Nanobody variants against a Sphingomonas YfiR family protein

A lone arginine projected from a helix at an otherwise largely hydrophobic site on the target, a YfiR family protein from Sphingomonas. The binder was a 126-residue nanobody (VHH), numbered here sequentially rather than by an antibody scheme. All structures and binding effects below were computed, and none should be taken as an experimental result.

Target sequence: MDALKCGLGLISALALCWAPAAGADTGVATAVKATYLVKFAQYVAWPPSTFANPSAPINLCIVGRDPFGSGIDQAAKGERVDRHPIVVRRMASIDRNSPCHIAFVAGAVAAKALPAVEGAPILTVTDLSETRLHGLMQFDLRGGHIGFQIDDVAARRAGLDISSRLLAIAFSLTSRPAQ

Starting nanobody: QVQLQESGGGLVQAGGSLRLSCAASGNIDRANSMGWYRQAPGKERELVASIFFFGYTNYADSVKGRFTISRDNAKNTVYLQMNSLKPEDTAVYYCAAKNGGWYSLGPERPEDYKYWGQGTQVTVSS

Co-folded model of the target and the binder:
């Protein structure tokens, strides 16, 4: 843990400032990633066939270990895109028939999960702090900032349309060459 | 280029309130994160508050609980509501913007912001 400098105005009774190997605000980073996952739904269009009806939920699936806990449920509470409420689902594994629109794939299961849904209209998200394996998106910590990389070519092949607003703020973007 | 125009500064008594506004124009897609900095005479420019792409906010310890940053995307405007003002809040307040919309774990520095307004004076009398 490397949280030797606390950015808070409070003196913690816990040994927070002595914690080894983690970033200064590991819990903050996790909360931000949870919020990012929920907010991504506002910037992605799925094929209409992925919804059973006009009010069917956007399913945010957590595949494997859940680093977010109840925080992502709170972030999703009351959130919707048009008539689709955002609903968090947890599962040990995933395949192309899973009812997922966004799938956060834990590092330990990424090697199996990612090929199993390749080409399906599921926004797969990994975390580079846990794995080198790439989903359509991956969280990336760069210079103290929490961002993400996007493979827009693969996303389009999967039938997803990612808003130019979201593409514009990616740390790295794979897109078609200008032609 | 992004142009930033501050307004709302002035003279106020201690304990009073002011609301600063910063209107962004031009290539507003390059203003994904915005914030307020302040500079008192003889002091370095310091962060007051910032707001990131997905709405996360950051506050200097000295203003937490008294100041609130908010954003109106329809008007491309960022606001700073300043309550319970103290003489120590006297400074020129600058609106700033940067392209990156990402939450920062570390200290935000003035060098991280590419676009700056001309500043608006806030004076808090005893």
């Amino acid at each position: 843990m490397d949280a030797l400098k606390c950015g808070l105005g409070l003196i913690s009774a816990l040994a927070l400032c002595w914690a080894p190997a983690a970033g200064a605000d590991t819990g903050v980073a996790t909360a931000v990633k949870a919020t990012y996952l929920v907010k991504f739904a506002q910037y992605v269009a799925w094929p209409p066939s992925t919804f059973a009806n006009p009010s069917a939920p956007i399913n945010l699936c957590i595949v494997g270990r859940d680093p977010f806990g109840s925080g992502i449920d709170q972030a999703a509470k009351g959130e919707r895109v048009d008539r689709h409420p955002i609903v968090v689902r947890r599962m040990a594994s995933i395949d192309r028939n899973s009812p997922c629109h966004i799938a956060f794939v834990a590092g330990a299961v990424a090697a199996k999960a990612l090929p199993a849904v390749e080409g399906a209209p599921i926004l797969t998200v990994t975390d580079l702090s846990e794995t080198r394996l790439h989903g359509l998106m991956q969280f990336d910590l760069r210079g103290g900032h929490i961002g993400f990389q996007i493979d827009d070519v693969a996303a389009r092949r999967a039938g997803l349309d990612i808003s130019s607003r979201l593409l514009a703020i990616a740390f790295s973007l794979t897109s078609r060459p200008a032609q | 280029q992004v142009q930033l125009q501050e307004s709302g500064g002035g003279l106020v008594q201690a304990g009073g309130s002011l609301r600063l506004s910063c209107a962004a124009s031009g290539n507003i897609d390059r203003a994904n994160s915005m914030g307020w900095y302040r500079q008192a005479p003889g002091k370095e420019r310091e962060l007051v508050a910032s707001i990131f792409f997905f709405g996360y906010t950051n506050y200097a310890d000295s203003v937490k609980g008294r100041f609130t940053i908010s954003r109106d995307n329809a008007k491309n405007t960022v606001y700073l509501q300043m309550n319970s003002l103290k003489p120590e809040d006297t400074a020129v307040y600058y609106c700033a913007a940067k392209n990156g919309g990402w939450y920062s774990l570390g200290p935000e520095r003035p060098e991280d912001y590419k676009y700056w307004g001309q500043g608006t004076q806030v004076t808090v009398s005893s």

In the starting model, the binder's CDR1 met that arginine, Arg165. CDR2 covered a helical patch around target Tyr36, while CDR3 lay along the target strand containing Ile146. Each variant was built on, and compared with, the best design so far, called the incumbent.

1. p.Phe54Tyr + p.Tyr103Ser + p.Ser104Thr. In CDR2, Phe54 had nestled among target Tyr36, Lys39, Phe40, Tyr43, Phe148 and Leu166. In CDR3, Tyr103 had touched target Val28 and Val32 and made main-chain hydrogen bonds with Tyr36 and Ile146, while Ser104 grazed target Gly144 and His145. The result was a large predicted loss, and the variant could not be placed reliably. Burying a hydroxyl at 54 or removing the ring at 103 could have been costly, but the effects could not be separated.

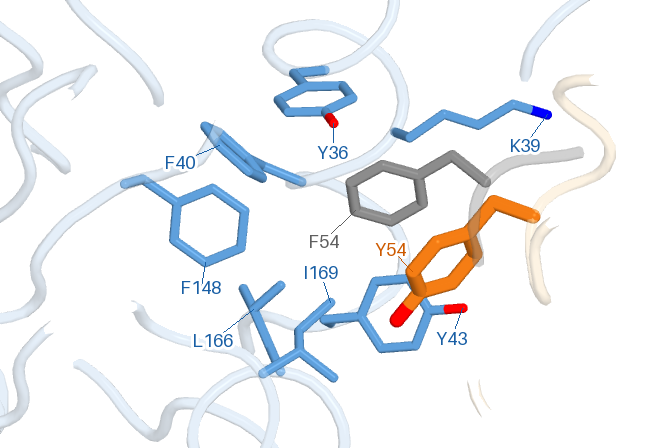
p.Phe54Tyr overlaid on the incumbent's pose near target Tyr36, Phe40 and Tyr43, with the old side chain gray, the new one orange and target residues blue. Throughout, dashed lines are the polar contacts of just the one model drawn; a bond that most other predictions lack is treated as absent in the text.

2. p.Leu105Pro. This CDR3 leucine had rested against target Ala29 and Ile146, its backbone hydrogen-bonded to that of Gly144. Proline was predicted to diminish binding sharply, and no trustworthy pose emerged. With no amide hydrogen and a constrained backbone, it probably disrupted the pairing with the target, besides offering less hydrophobic reach.

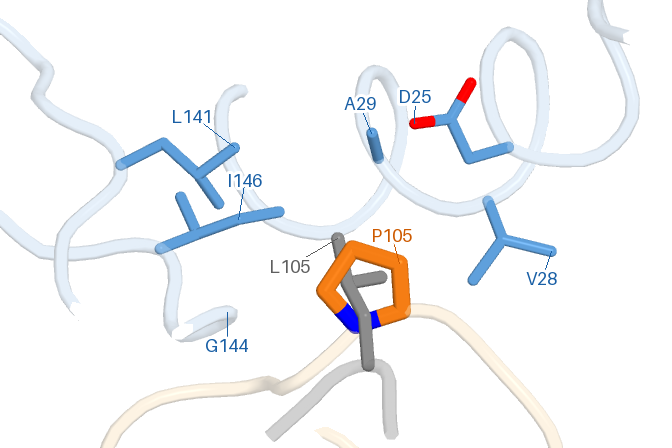
p.Leu105Pro beside target Ala29, Gly144 and Ile146.

3. p.Asp29Leu. Asp29 in CDR1 had formed a salt bridge with target Arg165. The mutation gave a predicted gain, and the variant became the incumbent. Leucine lay against the same arginine, and binder Trp102 picked up a contact with target Gly147. Exposed salt bridges often contribute little, and in this setting nonpolar contact with the arginine may have more than compensated.

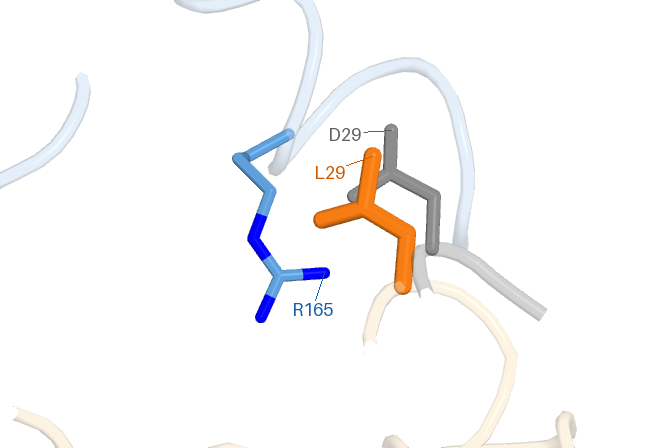
p.Asp29Leu beside target Arg165.

4. p.Ala31Ile. The binder's Ala31, in CDR1, had made no lasting contact with the target. A predicted loss followed. The Ile31 backbone hydrogen-bonded to target Arg165, binder Leu29 and Arg30 reached target Ala168, and binder Phe52 met target Tyr36. However, binder Tyr56 lost its packing against target Thr35, and binder Trp102 its packing against target Ile169. In this background, the extra bulk seemed to improve CDR1's fit at the other loops' expense.

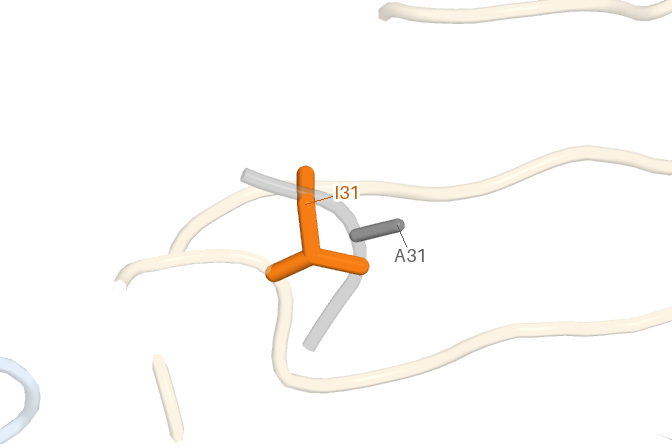
p.Ala31Ile, with no target residue close enough to draw.

5. p.Asn32Lys + p.Phe53Asp + p.Tyr103Phe. Asn32 in CDR1 had hydrogen-bonded to target Arg165, Phe53 in CDR2 had leaned on target Tyr43, Arg165 and Ile169, and Tyr103 had bridged the target's valines and strand. Together the mutations were predicted to diminish binding greatly, leaving the pose uncertain. A lysine near the arginine and a carboxylate on a hydrophobic surface were both plausible liabilities.

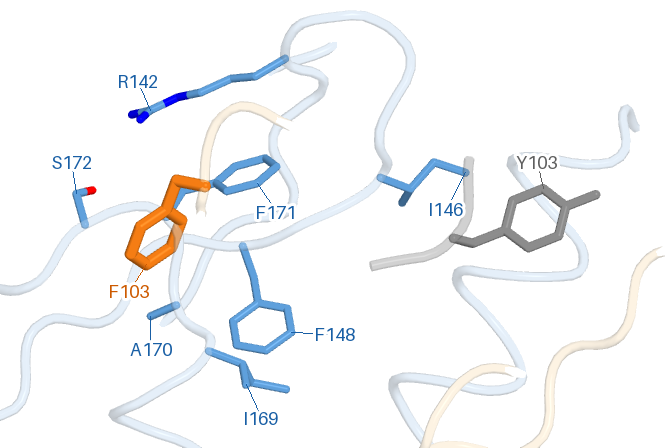
p.Tyr103Phe in the variant overlaid on the incumbent's pose, with target Ile146, Phe148 and Phe171.

6. p.Tyr103Phe. Tyr103 had covered target Val28 and Val32, with main-chain hydrogen bonds to Tyr36 and Ile146. Removing only its hydroxyl brought a predicted loss. Phenylalanine kept the valine contacts and the Ile146 pairing but not the Tyr36 bond, and binder Leu29, Tyr56 and Trp102 each lost some packing. The hydroxyl may have helped seat the loop indirectly. The milder outcome suggested that variant 5 had also suffered from its other mutations.

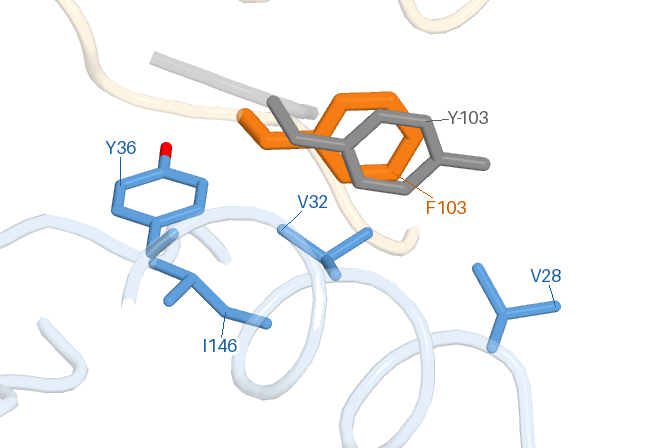
p.Tyr103Phe among target Val28, Val32, Tyr36 and Ile146.

7. p.Phe54Asp + p.Lys98His + p.Tyr103Trp. Phe54 had occupied the aromatic patch around target Phe40, Lys98 in CDR3 had only brushed target His145, and Tyr103 had sat over target Val28 and Val32. The predicted loss was large, with no dependable binding mode. Charge at 54 or crowding at 103 might have been responsible, though this variant isolated neither.

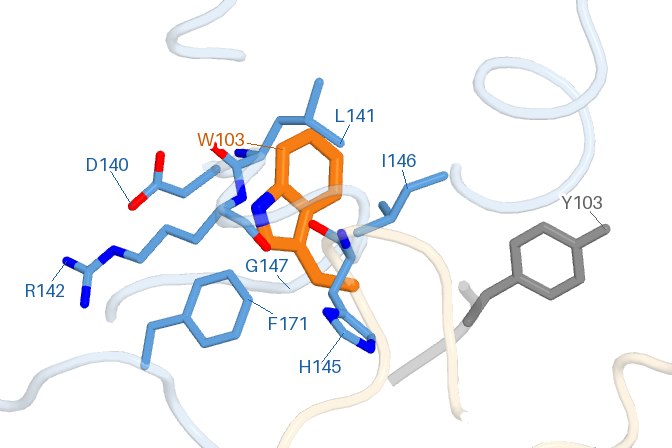
p.Tyr103Trp in the variant overlaid on the incumbent's pose, with target Leu141, His145 and Ile146.

8. p.Glu111Ser. Glu111 in CDR3 had no persistent partner on the target. Predicted binding was essentially unchanged, so the incumbent stayed. Serine found no partner either, as expected for a position outside the interface.

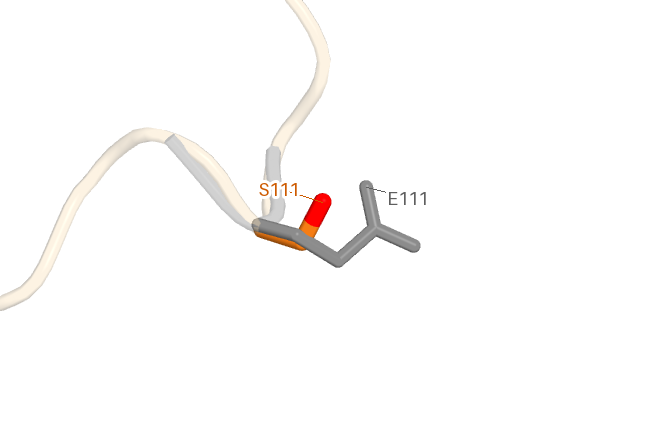
p.Glu111Ser, with no target residue within drawing range.

9. p.Ala31Ile + p.Phe53Ile. Binder Ala31 had stood clear of the target, while Phe53 had touched target Tyr43, Arg165 and Ile169. The pair was predicted to diminish binding. CDR1 gained hydrogen bonds to target Arg165 and Ala168, but Ile53 retained only Arg165, binder Phe54 left target Phe40, and binder Trp102 lost its packing against target Ile169. The trade resembled variant 4, and the smaller residue at 53 apparently did not relieve it.

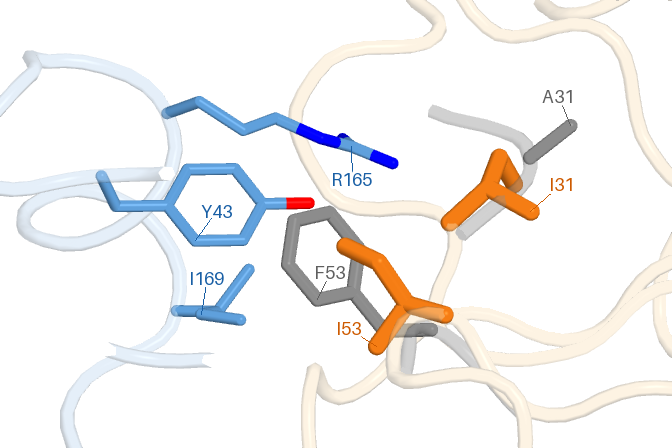
p.Phe53Ile and p.Ala31Ile, shown with target Tyr43, Arg165 and Ile169.

10. p.Phe53Ile + p.Lys114Asp. Phe53 had spanned target Tyr43, Arg165 and Ile169, whereas Lys114 in CDR3 had no regular contact. This combination produced a large predicted loss. Ile53 kept Arg165 and Ile169 but missed Tyr43, Asp114 stayed off the target, and the binder's framework Arg71 came near the like-charged target Arg165. Lost aromatic contact and repulsion may have contributed, but hardly explained the size of the drop.

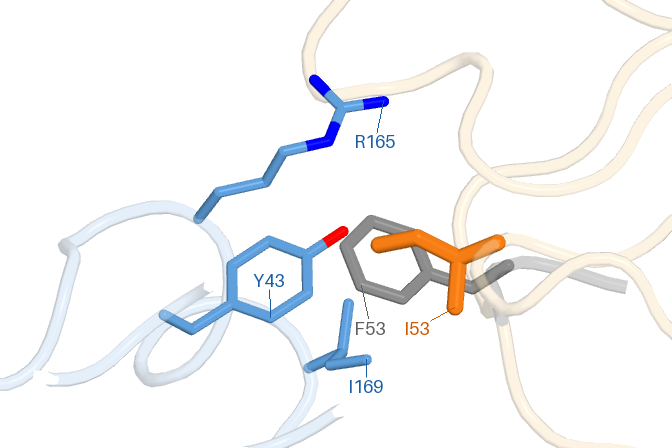
p.Phe53Ile beside target Tyr43, Arg165 and Ile169.

11. p.Asn32Gly + p.Phe53Ile + p.Lys114Asp. Asn32 had hydrogen-bonded to target Arg165, Phe53 had lain against Tyr43, Arg165 and Ile169, and Lys114 had been free. The set was predicted to boost binding, and all three mutations were carried forward. Gly32 and Asp114 made no stable contacts, and Ile53 touched only target Ile169. Binder Leu29 and Arg30 gained hydrogen bonds to target Arg165 and Ala168, respectively, although binder Phe54 and Trp102 gave up some contacts. Only Gly32 distinguished this variant from variant 10, so it was decisive in this combination, perhaps by giving CDR1 room and flexibility to settle against the helix.

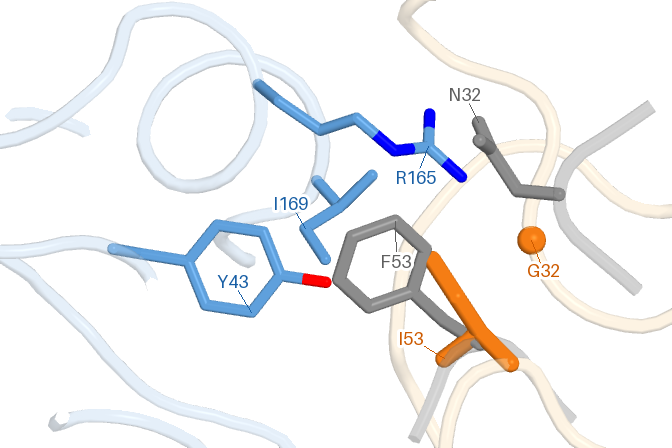
p.Phe53Ile and p.Asn32Gly, shown with target Tyr43, Arg165 and Ile169.

12. p.Phe54Asp. In the new incumbent, Phe54 had rested on target Tyr36, Lys39 and Tyr43. Aspartate caused a large predicted loss, and the complex could no longer be modelled with confidence. Despite the nearby lysine, the patch appeared to need a hydrophobic ring rather than a countercharge. This mutation could also have accounted for variant 7.

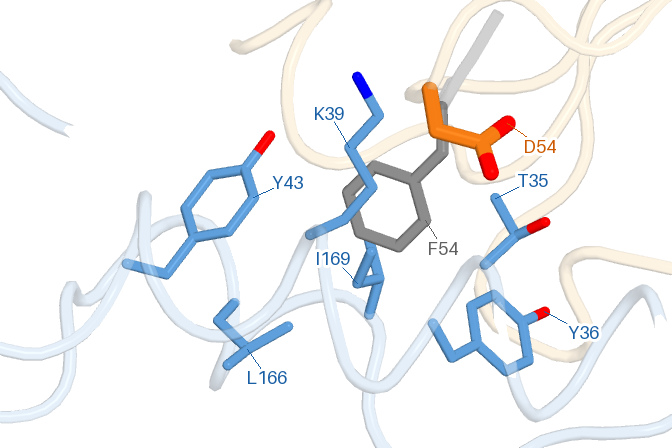
p.Phe54Asp near target Tyr36, Lys39 and Tyr43.

13. p.Ala31Ile + p.Tyr56Leu. Binder Ala31 had just skimmed target Arg165. Tyr56 in CDR2 had covered target Val32 and Thr35, hydrogen-bonding to Thr35 and to the backbone of the target's own Ala31. A predicted gain made this the incumbent. The Ile31 backbone bonded to Arg165, and Leu56 kept the nonpolar contacts without the hydrogen bonds. Binder Phe54 regained target Phe40, while binder Phe52 left target Tyr36. Ile31 had appeared in losing variants 4 and 9, so Gly32 or the smaller Leu56 may have accommodated it, but neither new mutation could be credited alone.

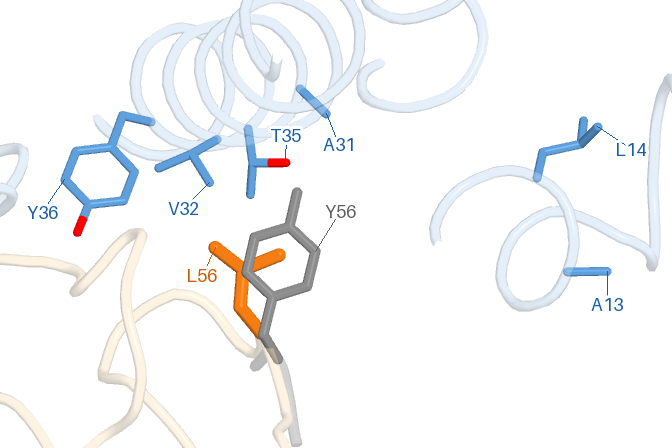
p.Tyr56Leu beside target Ala31, Val32 and Thr35.

14. p.Leu29Asp. Leu29 had touched target Arg165 and Ala168, with a main-chain hydrogen bond to the arginine. Restoring aspartate made no appreciable difference to predicted binding, and leucine was retained. The main-chain bond survived, the packing went, and the salt bridge did not return. Leucine's advantage in variant 3 thus seemed to depend on context, with the remodelled CDR1 now relying on its backbone.

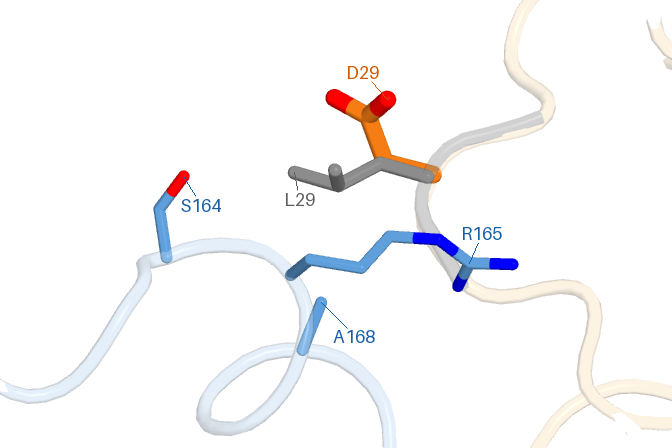
p.Leu29Asp beside target Ser164, Arg165 and Ala168.

15. p.Arg30Ala. Arg30 in CDR1 had lain against target Ala168. The mutation was predicted to be neutral and was not adopted. Alanine came only fleetingly near target Arg165, Ala168 and Ile169, suggesting that the long side chain had added little.

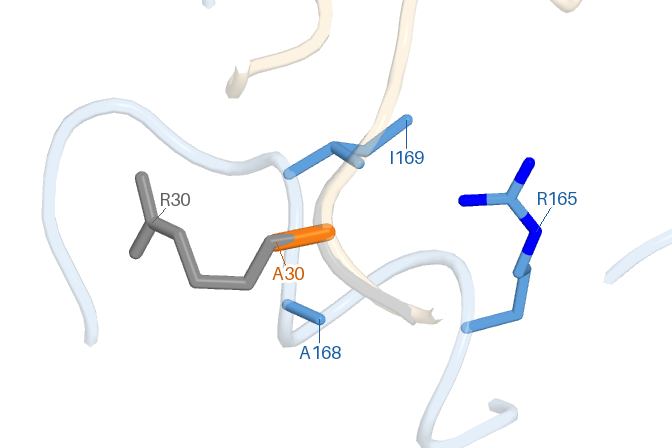
p.Arg30Ala near target Arg165, Ala168 and Ile169.

16. p.Lys98Gly. By now Lys98 had no sustained contact with the target. Glycine was predicted to boost binding and entered the incumbent. It made no contact either, so the interface offered no explanation, though an effect on the shape of CDR3 was possible.

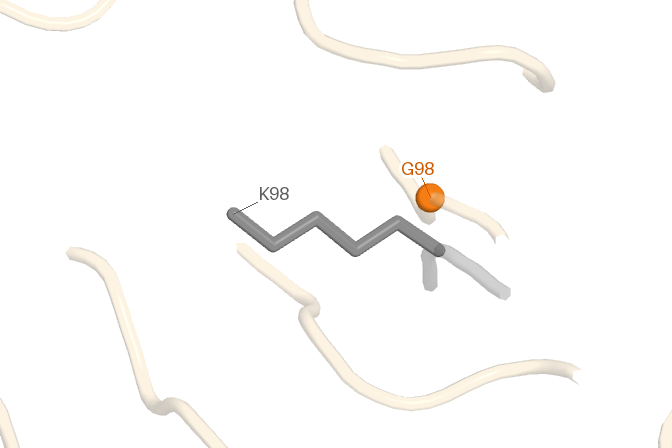
p.Lys98Gly, with no target residue near enough to show.

17. p.Gly101Ser. The backbone of Gly101 in CDR3 had hydrogen-bonded to target Tyr36 and to the backbone of Ile169. Serine led to a predicted loss. It kept the Ile169 bond and pressed against target Phe148 and Ile169, but the Tyr36 bond disappeared. Even a small side chain probably displaced the loop in this tight space.

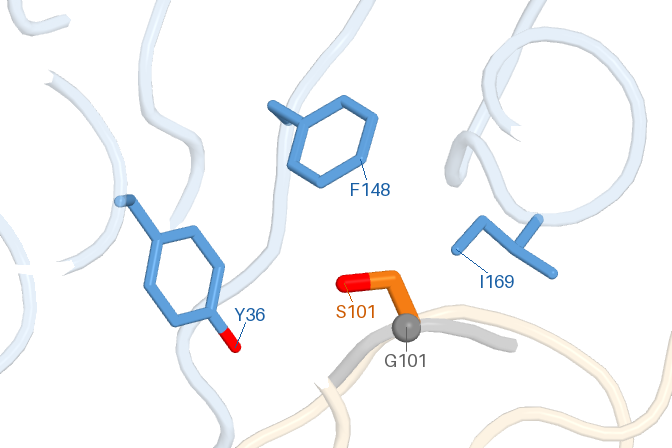
p.Gly101Ser among target Tyr36, Phe148 and Ile169.

Variant 16 was the best overall, with a confidently modelled interface and a large predicted gain over the start. It carried p.Asp29Leu + p.Ala31Ile + p.Asn32Gly + p.Phe53Ile + p.Tyr56Leu + p.Lys98Gly + p.Lys114Asp.

Final nanobody: QVQLQESGGGLVQAGGSLRLSCAASGNILRIGSMGWYRQAPGKERELVASIFIFGLTNYADSVKGRFTISRDNAKNTVYLQMNSLKPEDTAVYYCAAGNGGWYSLGPERPEDYDYWGQGTQVTVSS

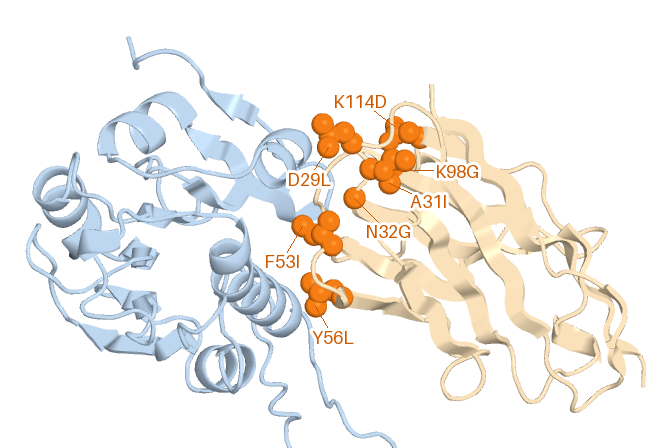
The final complex, with the target pale blue, the binder pale orange and the side chains that differ from the start as orange spheres.

The predictions favored a binder that combined hydrophobic coverage with main-chain hydrogen bonds. In CDR3, that meant glycine at 101, tyrosine at 103 over target Val28 and Val32, and leucine at 105, with the backbone paired to target Ile169, Ile146 and Gly144. Binder Trp102 covered target His145 and Phe171 but was never varied. In CDR2, the target's Tyr36, Lys39, Phe40 and Tyr43 patch suited phenylalanine at 54, while aliphatic residues at 53 and 56 served in the right combinations.

Target Arg165 was best met by the CDR1 backbone, with glycine at 32 and no need for a salt bridge. Binder positions 29, 30 and 111 tolerated the substitutions tried, and glycine at 98 was favored for unclear reasons. The predictions argued against aspartate at 54, proline at 105, serine at 101, loss of the hydroxyl at 103, and isoleucine at 31 or 53 while Asn32 remained.